The binder covered a mostly helical surface on a DUF3368 domain-containing protein from Nostoc. Leucine, isoleucine and phenylalanine side chains formed a hydrophobic patch there, bordered by an acidic loop and by lysines and arginines. The starting minibinder, 66 residues long, laid two helices across it.

Target sequence: MQIVLNSSPLIFLAKLSYLNQFIEYPDDFYIPQSVAEEISAKSDPASQTIQTLINTGKLQVRTSSLKTLLNSLNQRLGKGESEAIALGIELNADYILLDDSTARREAKRLGLSIKGTLAVIKKL

Starting binder: NKILEKIKKLKKINKKKFKDYKKGWKEDLDMSSKEDRELYKKFVKFMYEELMDLVKEEIEDYLKNQ

In silico complex, binder last:
């Protein structure tokens, strides 16, 4: 499957030490460029785990070119959330990891499938 | 005190964000399930502690940039 992760589920899974287990599944994992930039600005252990997964290619960094959609979404959502939704559309992602209720509602309105941090933890 | 007002504002913003997260997290759970209720309770407690650490970091950053 193709899975796009926003910053909050990515960080929460890393902080809870579930991220390495999750990315061992035979899926393709993508994160927005803005999320990767957010992570690179930090030096805590969770951010280091995420950076290692980026550097080894297990988390694939992507940038969305849907500028009009991004501008519209950014009026209601954070930058990482907007990019995750836009990437979900561009990549035909099987689902997007989003925790924020407003972001989840916007993704559903756009016809996207979504899951959150606790859905992942239950699977593990 | 201007610092105290900034702290109160940051706490209010983070409480609202945390409330939105909790609502989203429940959407993936079957709350009639004891297992899912226990998972939710443990996760919410853990994330509340993480949120308080973030508030502390934001306050410290604010103070450094004064």
């Amino acid at each position: 499957m193709q899975i796009v992760l926003n910053s909050s589920p990515l960080i929460f899974l890393a902080k809870l030490s579930y991220l390495n287990q999750f990315i061992e599944y035979p899926d393709d994992f993508y994160i927005p460029q803005s999320v990767a930039e957010e992570i690179s600005a930090k030096s805590d252990p969770a951010s280091q785990t995420i950076q290692t997964l980026i550097n080894t290619g297990k988390l694939q960094v992507r940038t969305s070119s849907l500028k009009t959609l991004l501008n519209s979404l950014n009026q209601r959502l954070g930058k990482g959330e907007s990019e995750a939704i836009a990437l979900g559309i561009e990549l035909n992602a099987d689902y997007i990891l989003l925790d924020d209720s407003t972001a989840r509602r916007e993704a559903k309105r756009l016809g996207l499938s979504i899951k959150g941090t606790l859905a992942v933890i239950k699977k593990l | 005190n201007k610092i105290l007002e900034k702290i109160k504002k940051l706490k209010k913003i983070n409480k609202k964000k945390f409330k939105d997260y909790k609502k989203g997290w429940k959407e993936d759970l079957d709350m009639s399930s004891k297992e899912d209720r226990e998972l939710y309770k443990k996760f919410v407690k853990f994330m509340y502690e993480e949120l308080m650490d973030l508030v502390k970091e934001e306050i410290e950053d604010y103070l450094k940039n004064q």

The structures were computed, and every effect came from comparing predicted interfaces, with nothing measured. Each candidate was made from the current lead, initially the starting design, and judged against it.

## Candidate 1: position 43

Changing F to R at position 43 was predicted to impair binding. On the binder's second helix, F43 had rested against target L16, T117, L118 and I121, whereas the arginine variant could not be placed reliably. A charge was probably a poor match for this largely nonpolar pocket. The edit was dropped.

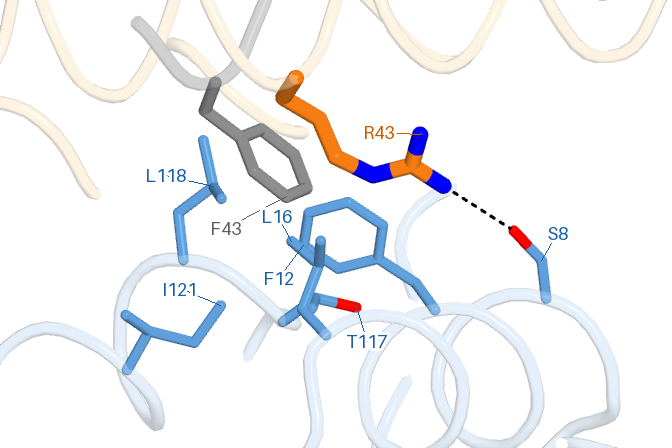
F to R at position 43 near target F12, L16, L118 and I121, with the old side chain gray, the new one orange and target residues blue. In every panel, a dashed line is a polar contact in that particular model; the text goes by what most predictions agree on, which may be fewer bonds.

## Candidate 2: position 50

The edit E to N at position 50 was predicted to be tolerated. E50 had lain against target K15 in a salt bridge, while the shorter, neutral asparagine found no lasting partner. Binder D36 also stopped packing against target K122. The K15 salt bridge therefore seemed dispensable, but with nothing gained, E50 stayed.

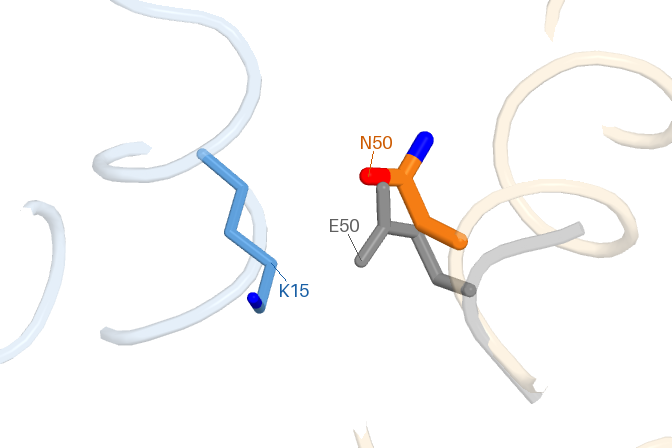
E to N at position 50, shown with target K15.

## Candidate 3: positions 28 and 39

Combining D to H at position 28 with L to V at position 39 was predicted to be severely damaging. D28 had formed a salt bridge with target R104, hydrogen-bonded to the G116 backbone and touched K115 and A119. L39 had leaned on target K122. No trustworthy binding mode emerged for the variant. Losing the carboxylate was a plausible cause, though the shorter valine could have contributed. Neither edit was kept.

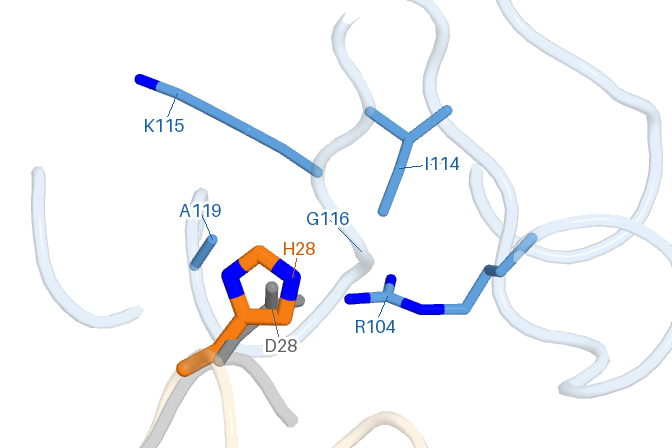
D to H at position 28 near target R104, K115, G116 and A119, with the variant laid onto the earlier design's pose.

## Candidate 4: position 61

With D to E at position 61, the candidate ranked level with the current lead. Neither acid, late in the second helix, made steady contact with the target, which fitted the neutral result. Elsewhere, binder L29 slipped off target K122. The edit was not retained.

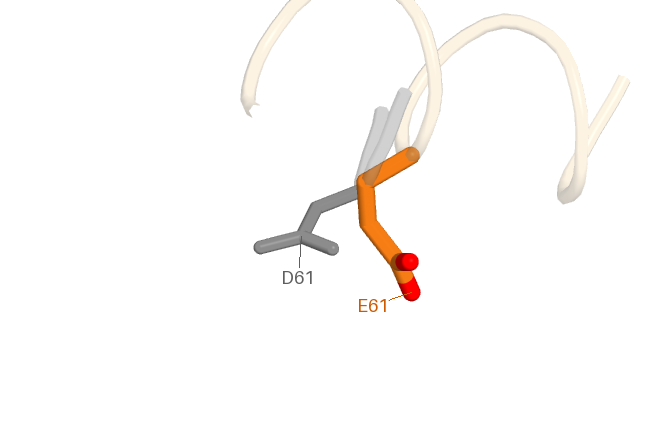
D to E at position 61, with the old binder laid onto the new pose and no target residue close enough to draw.

## Candidate 5: positions 17 and 43

Together, K to R at position 17 and F to M at position 43 were predicted to improve binding. K17 had formed salt bridges with target E81 and D100, which arginine did not maintain. M43 packed against target L16 and L118, and binder F46 gained contact with target F12, while binder E27 and L29 lost some packing. Flexible methionine may have let the helix settle better, but neither edit was tested alone. Both entered the current lead.

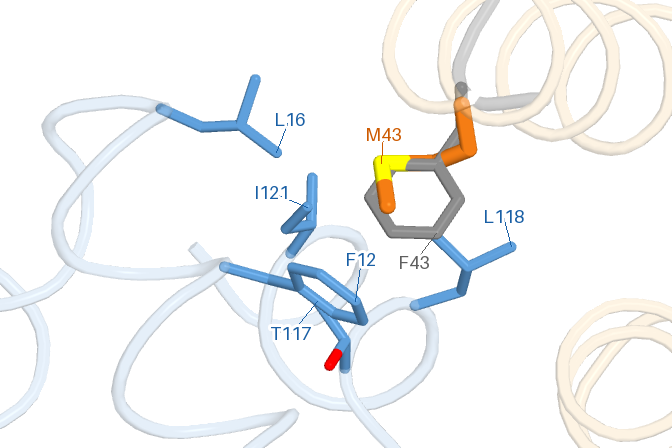
F to M at position 43 among target F12, L16, T117, L118 and I121.

## Candidate 6: positions 25 and 29

The pair W to Y at position 25 and L to F at position 29 ranked far lower. W25, on the first helix, had packed against target F12, D99 and L118 and donated a hydrogen bond to D99. L29, in the connecting loop, had also touched L118. The variant's placement was too uncertain to interpret. Reshaping both residues around L118 may have spoiled the fit, and the pair was discarded.

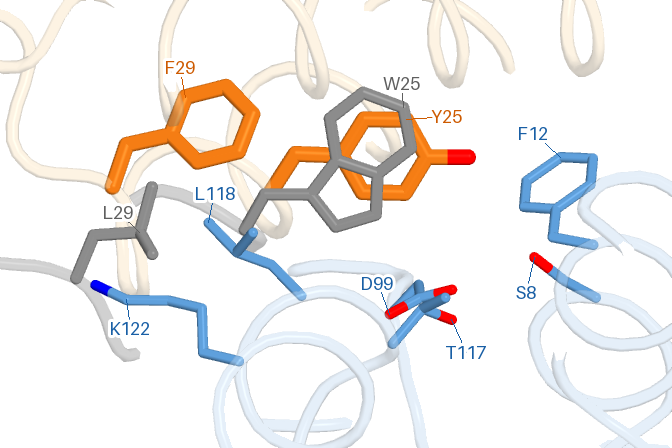
W to Y at position 25 and L to F at position 29, with target F12, D99, L118 and K122.

## Candidate 7: position 25

On its own, W to F at position 25 was predicted to be tolerated. Phenylalanine still packed against target F12, D99 and L118 but could not hydrogen-bond to D99. Binder E27 regained packing on target R104, while binder Y21 and M47 lost touch with target F12. A smaller aromatic ring apparently sufficed in this background, though without an advantage, so tryptophan remained.

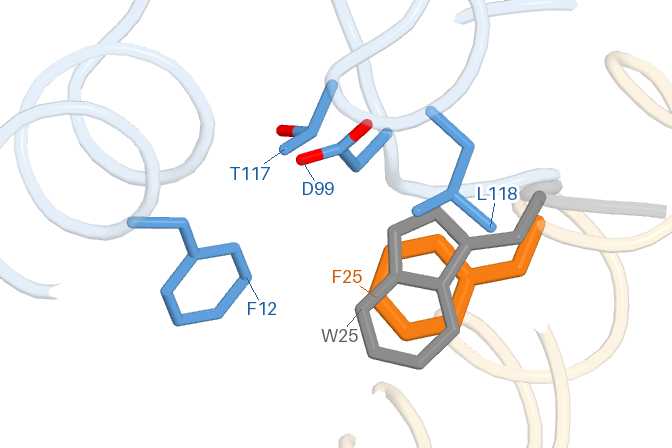
W to F at position 25 beside target F12, D99, T117 and L118.

## Candidate 8: positions 20 and 24

Changing D to K at position 20 and G to S at position 24 was predicted to diminish binding. D20 had sat near the like-charged target D100, with a backbone hydrogen bond to S101; lysine bonded to T102 instead. G24 had only grazed the target, whereas serine hydrogen-bonded to the D99 and S101 backbones and pressed against R104. Binder Y21 and M47 lost packing on target S8 and F12, respectively. Serine may have crowded a close approach, although lysine could also have been responsible. Both were left behind.

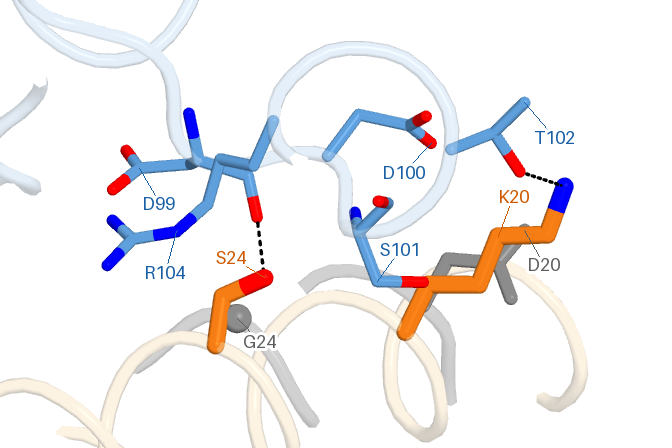
D to K at position 20 and G to S at position 24, with target D99, D100, S101, T102 and R104.

## Candidate 9: positions 46 and 50

A candidate carrying F to I at position 46 and E to R at position 50 ranked lower. Isoleucine retained the phenylalanine's contacts with target F12, K15 and L16. Arginine left K15 for hydrogen bonds to target S7 and S8, packing on I11 and a salt bridge with E38, but also approached the positive target K42. Binder M43 lost target L16, and L39 lost target K122. The new polar contacts perhaps failed to offset the disturbed packing, and neither edit was adopted.

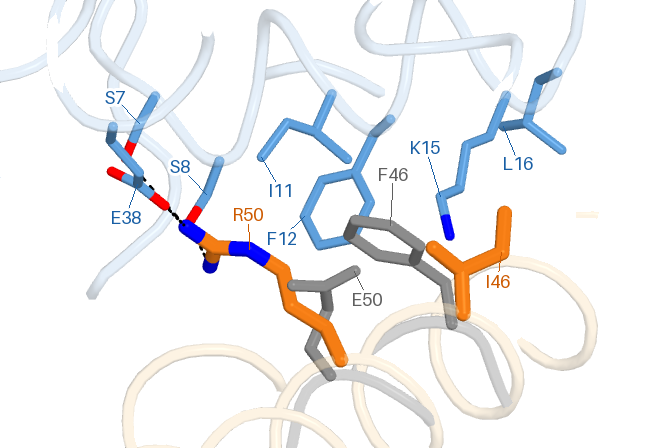
F to I at position 46 and E to R at position 50 near target S8, F12, K15, L16 and E38, with the old binder laid onto the new pose.

## Candidate 10: position 43

The edit M to W at position 43 was predicted to be damaging. Tryptophan reached target T117 and I121 as well as methionine's partners, L16 and L118. However, binder D36, L39 and F46 lost packing on target K122, I121 and F12, respectively. The bulky indole seemed to make its contacts at its neighbors' expense, so methionine stayed.

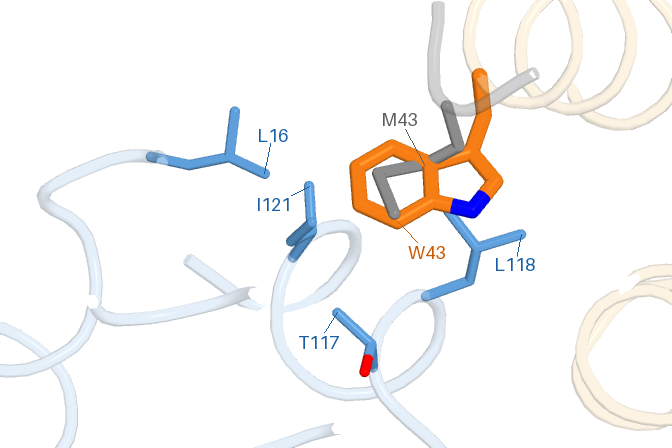
M to W at position 43 against target L16, T117, L118 and I121.

## Candidate 11: position 46

Changing F to N at position 46 was predicted to impair binding sharply. The ring had spanned target F12, K15 and L16, but asparagine touched only L16. A small polar amide presumably left much of this nonpolar surface uncovered. F46 was retained.

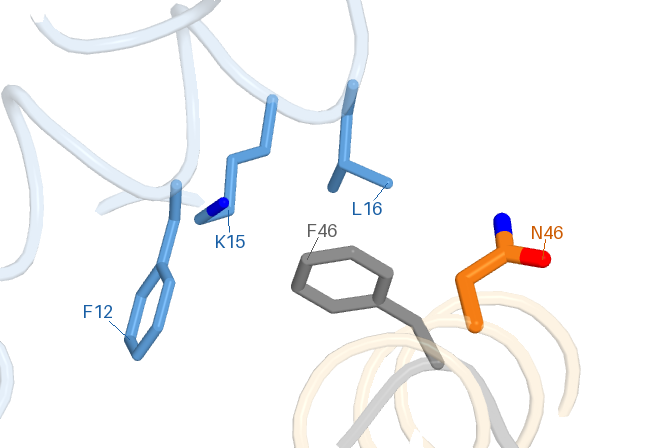
F to N at position 46 beside target F12, K15 and L16.

## Candidate 12: positions 39 and 50

With L to I at position 39 and E to K at position 50, the candidate ranked lower. In the current lead, L39 touched target L118, I121 and K122; isoleucine missed I121. K50 gave up the salt bridge to target K15 without finding another partner, and binder F46 lost target F12. Since neutral asparagine had been tolerated at 50, poorer packing or charge repulsion seemed likelier causes than the missing salt bridge. Neither edit was kept.

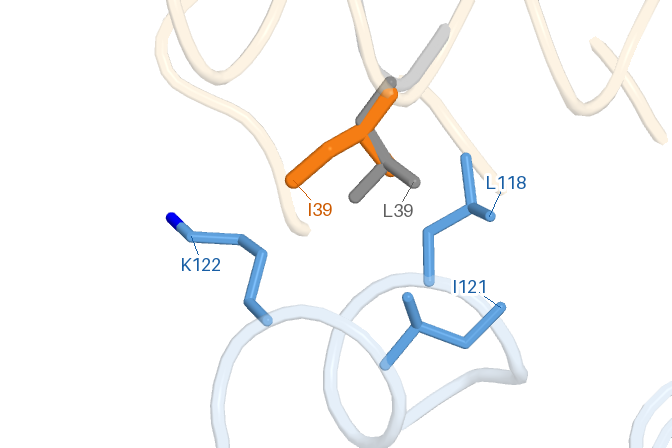
L to I at position 39 near target L118, I121 and K122.

## Candidate 13: position 20

The edit D to Q at position 20 was predicted to boost binding. Glutamine preserved the backbone hydrogen bond to target S101, packed against D100 and added a hydrogen bond to T102, although binder M47 lost target F12. A neutral amide probably relieved repulsion from D100 while still suiting the polar loop. This candidate became the current lead.

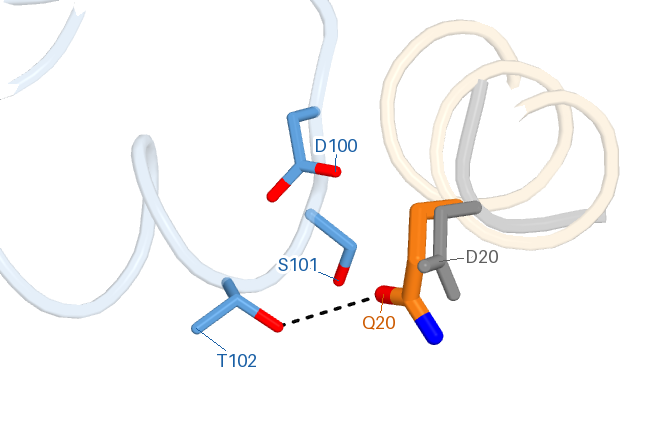
D to Q at position 20 alongside target D100, S101 and T102.

## Candidate 14: position 18

Changing F to Y at position 18 was predicted to be highly advantageous. Neither ring, on the first helix, held any steady contact with the target. Elsewhere, binder W25 gained packing on target T117 and E27 a hydrogen bond to target S101, while L39 and M43 shed some packing and K23 neared the like-charged target R105. The contacts did not explain so large a gain, which may have arisen within the binder. Y18 was carried forward.

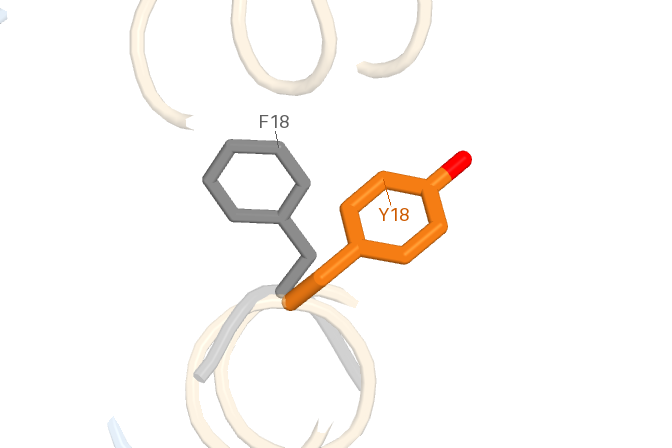
F to Y at position 18, with no target residue close enough to draw.

## Candidate 15: positions 27 and 39

Pairing E to Q at position 27 with L to Y at position 39 was predicted to diminish binding. E27 had formed salt bridges with target R104 and K108 and a hydrogen bond to S101; glutamine only hydrogen-bonded to R104. Tyrosine kept leucine's packing on target K122, added L118 and hydrogen-bonded to both backbones. Binder F46 lost target K15. The missing charge may have outweighed these additions, but the effects could not be separated. Both edits were dropped.

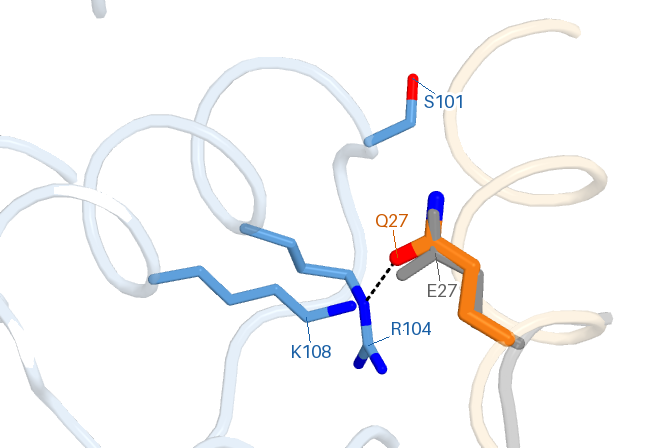
E to Q at position 27 with target S101, R104 and K108.

## Candidate 16: position 25

Made in a background now containing Y18 and Q20, W to F at position 25 ranked far lower. Phenylalanine kept its packing on target F12, D99 and L118 but lost T117 and the hydrogen bond to D99. Binder D28 gained some packing but approached the like-charged target D99, and M43 lost target I121. The same edit had been tolerated earlier, suggesting that the interface had come to depend more on the indole. W25 stayed.

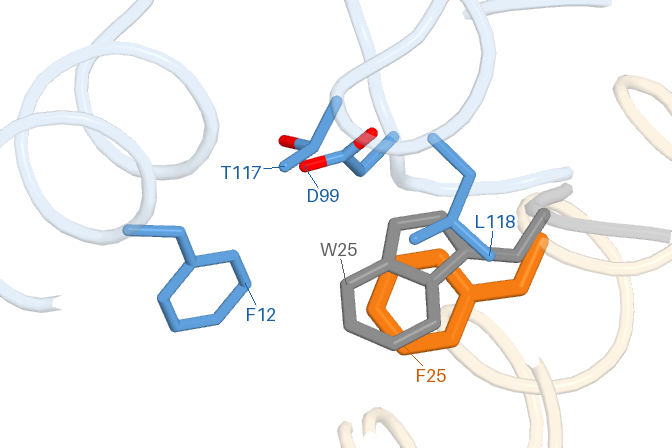
W to F at position 25 among target F12, D99, T117 and L118.

## What this target wants

The best design was candidate 14, which ranked far higher than the start and had a confidently predicted interface. It carried K to R at position 17, F to Y at position 18, D to Q at position 20 and F to M at position 43.

Final binder: NKILEKIKKLKKINKKRYKQYKKGWKEDLDMSSKEDRELYKKMVKFMYEELMDLVKEEIEDYLKNQ

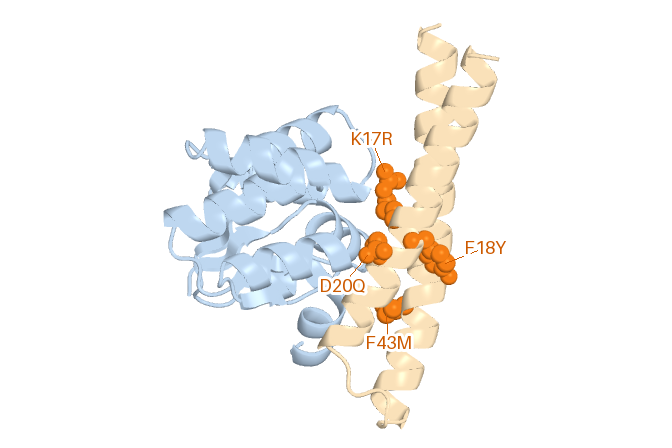
The final complex, with the target pale blue, the binder pale orange and side chains that differ from the start as orange spheres.

The predictions favored hydrophobic cover over target F12, L16, L118 and I121. That meant tryptophan at binder position 25, which also hydrogen-bonded to target D99, phenylalanine at 46 and a moderately sized nonpolar residue such as methionine at 43. Binder Y21, never varied, also packed on F12. Beside target D100 they favored neutral glutamine at 20, and away from direct contact, tyrosine at 18.

Paired edits gave weaker support for keeping acids at 27 and 28 opposite target R104, glycine at 24 and leucines at 29 and 39. The acid at 50 appeared optional, although both candidates with a positive charge there ranked lower.

The predictions argued against arginine or tryptophan at 43, a small polar residue at 46 and a smaller ring at 25 in the final background. Extra contacts were no guarantee of better predicted binding, particularly when neighboring residues lost their packing.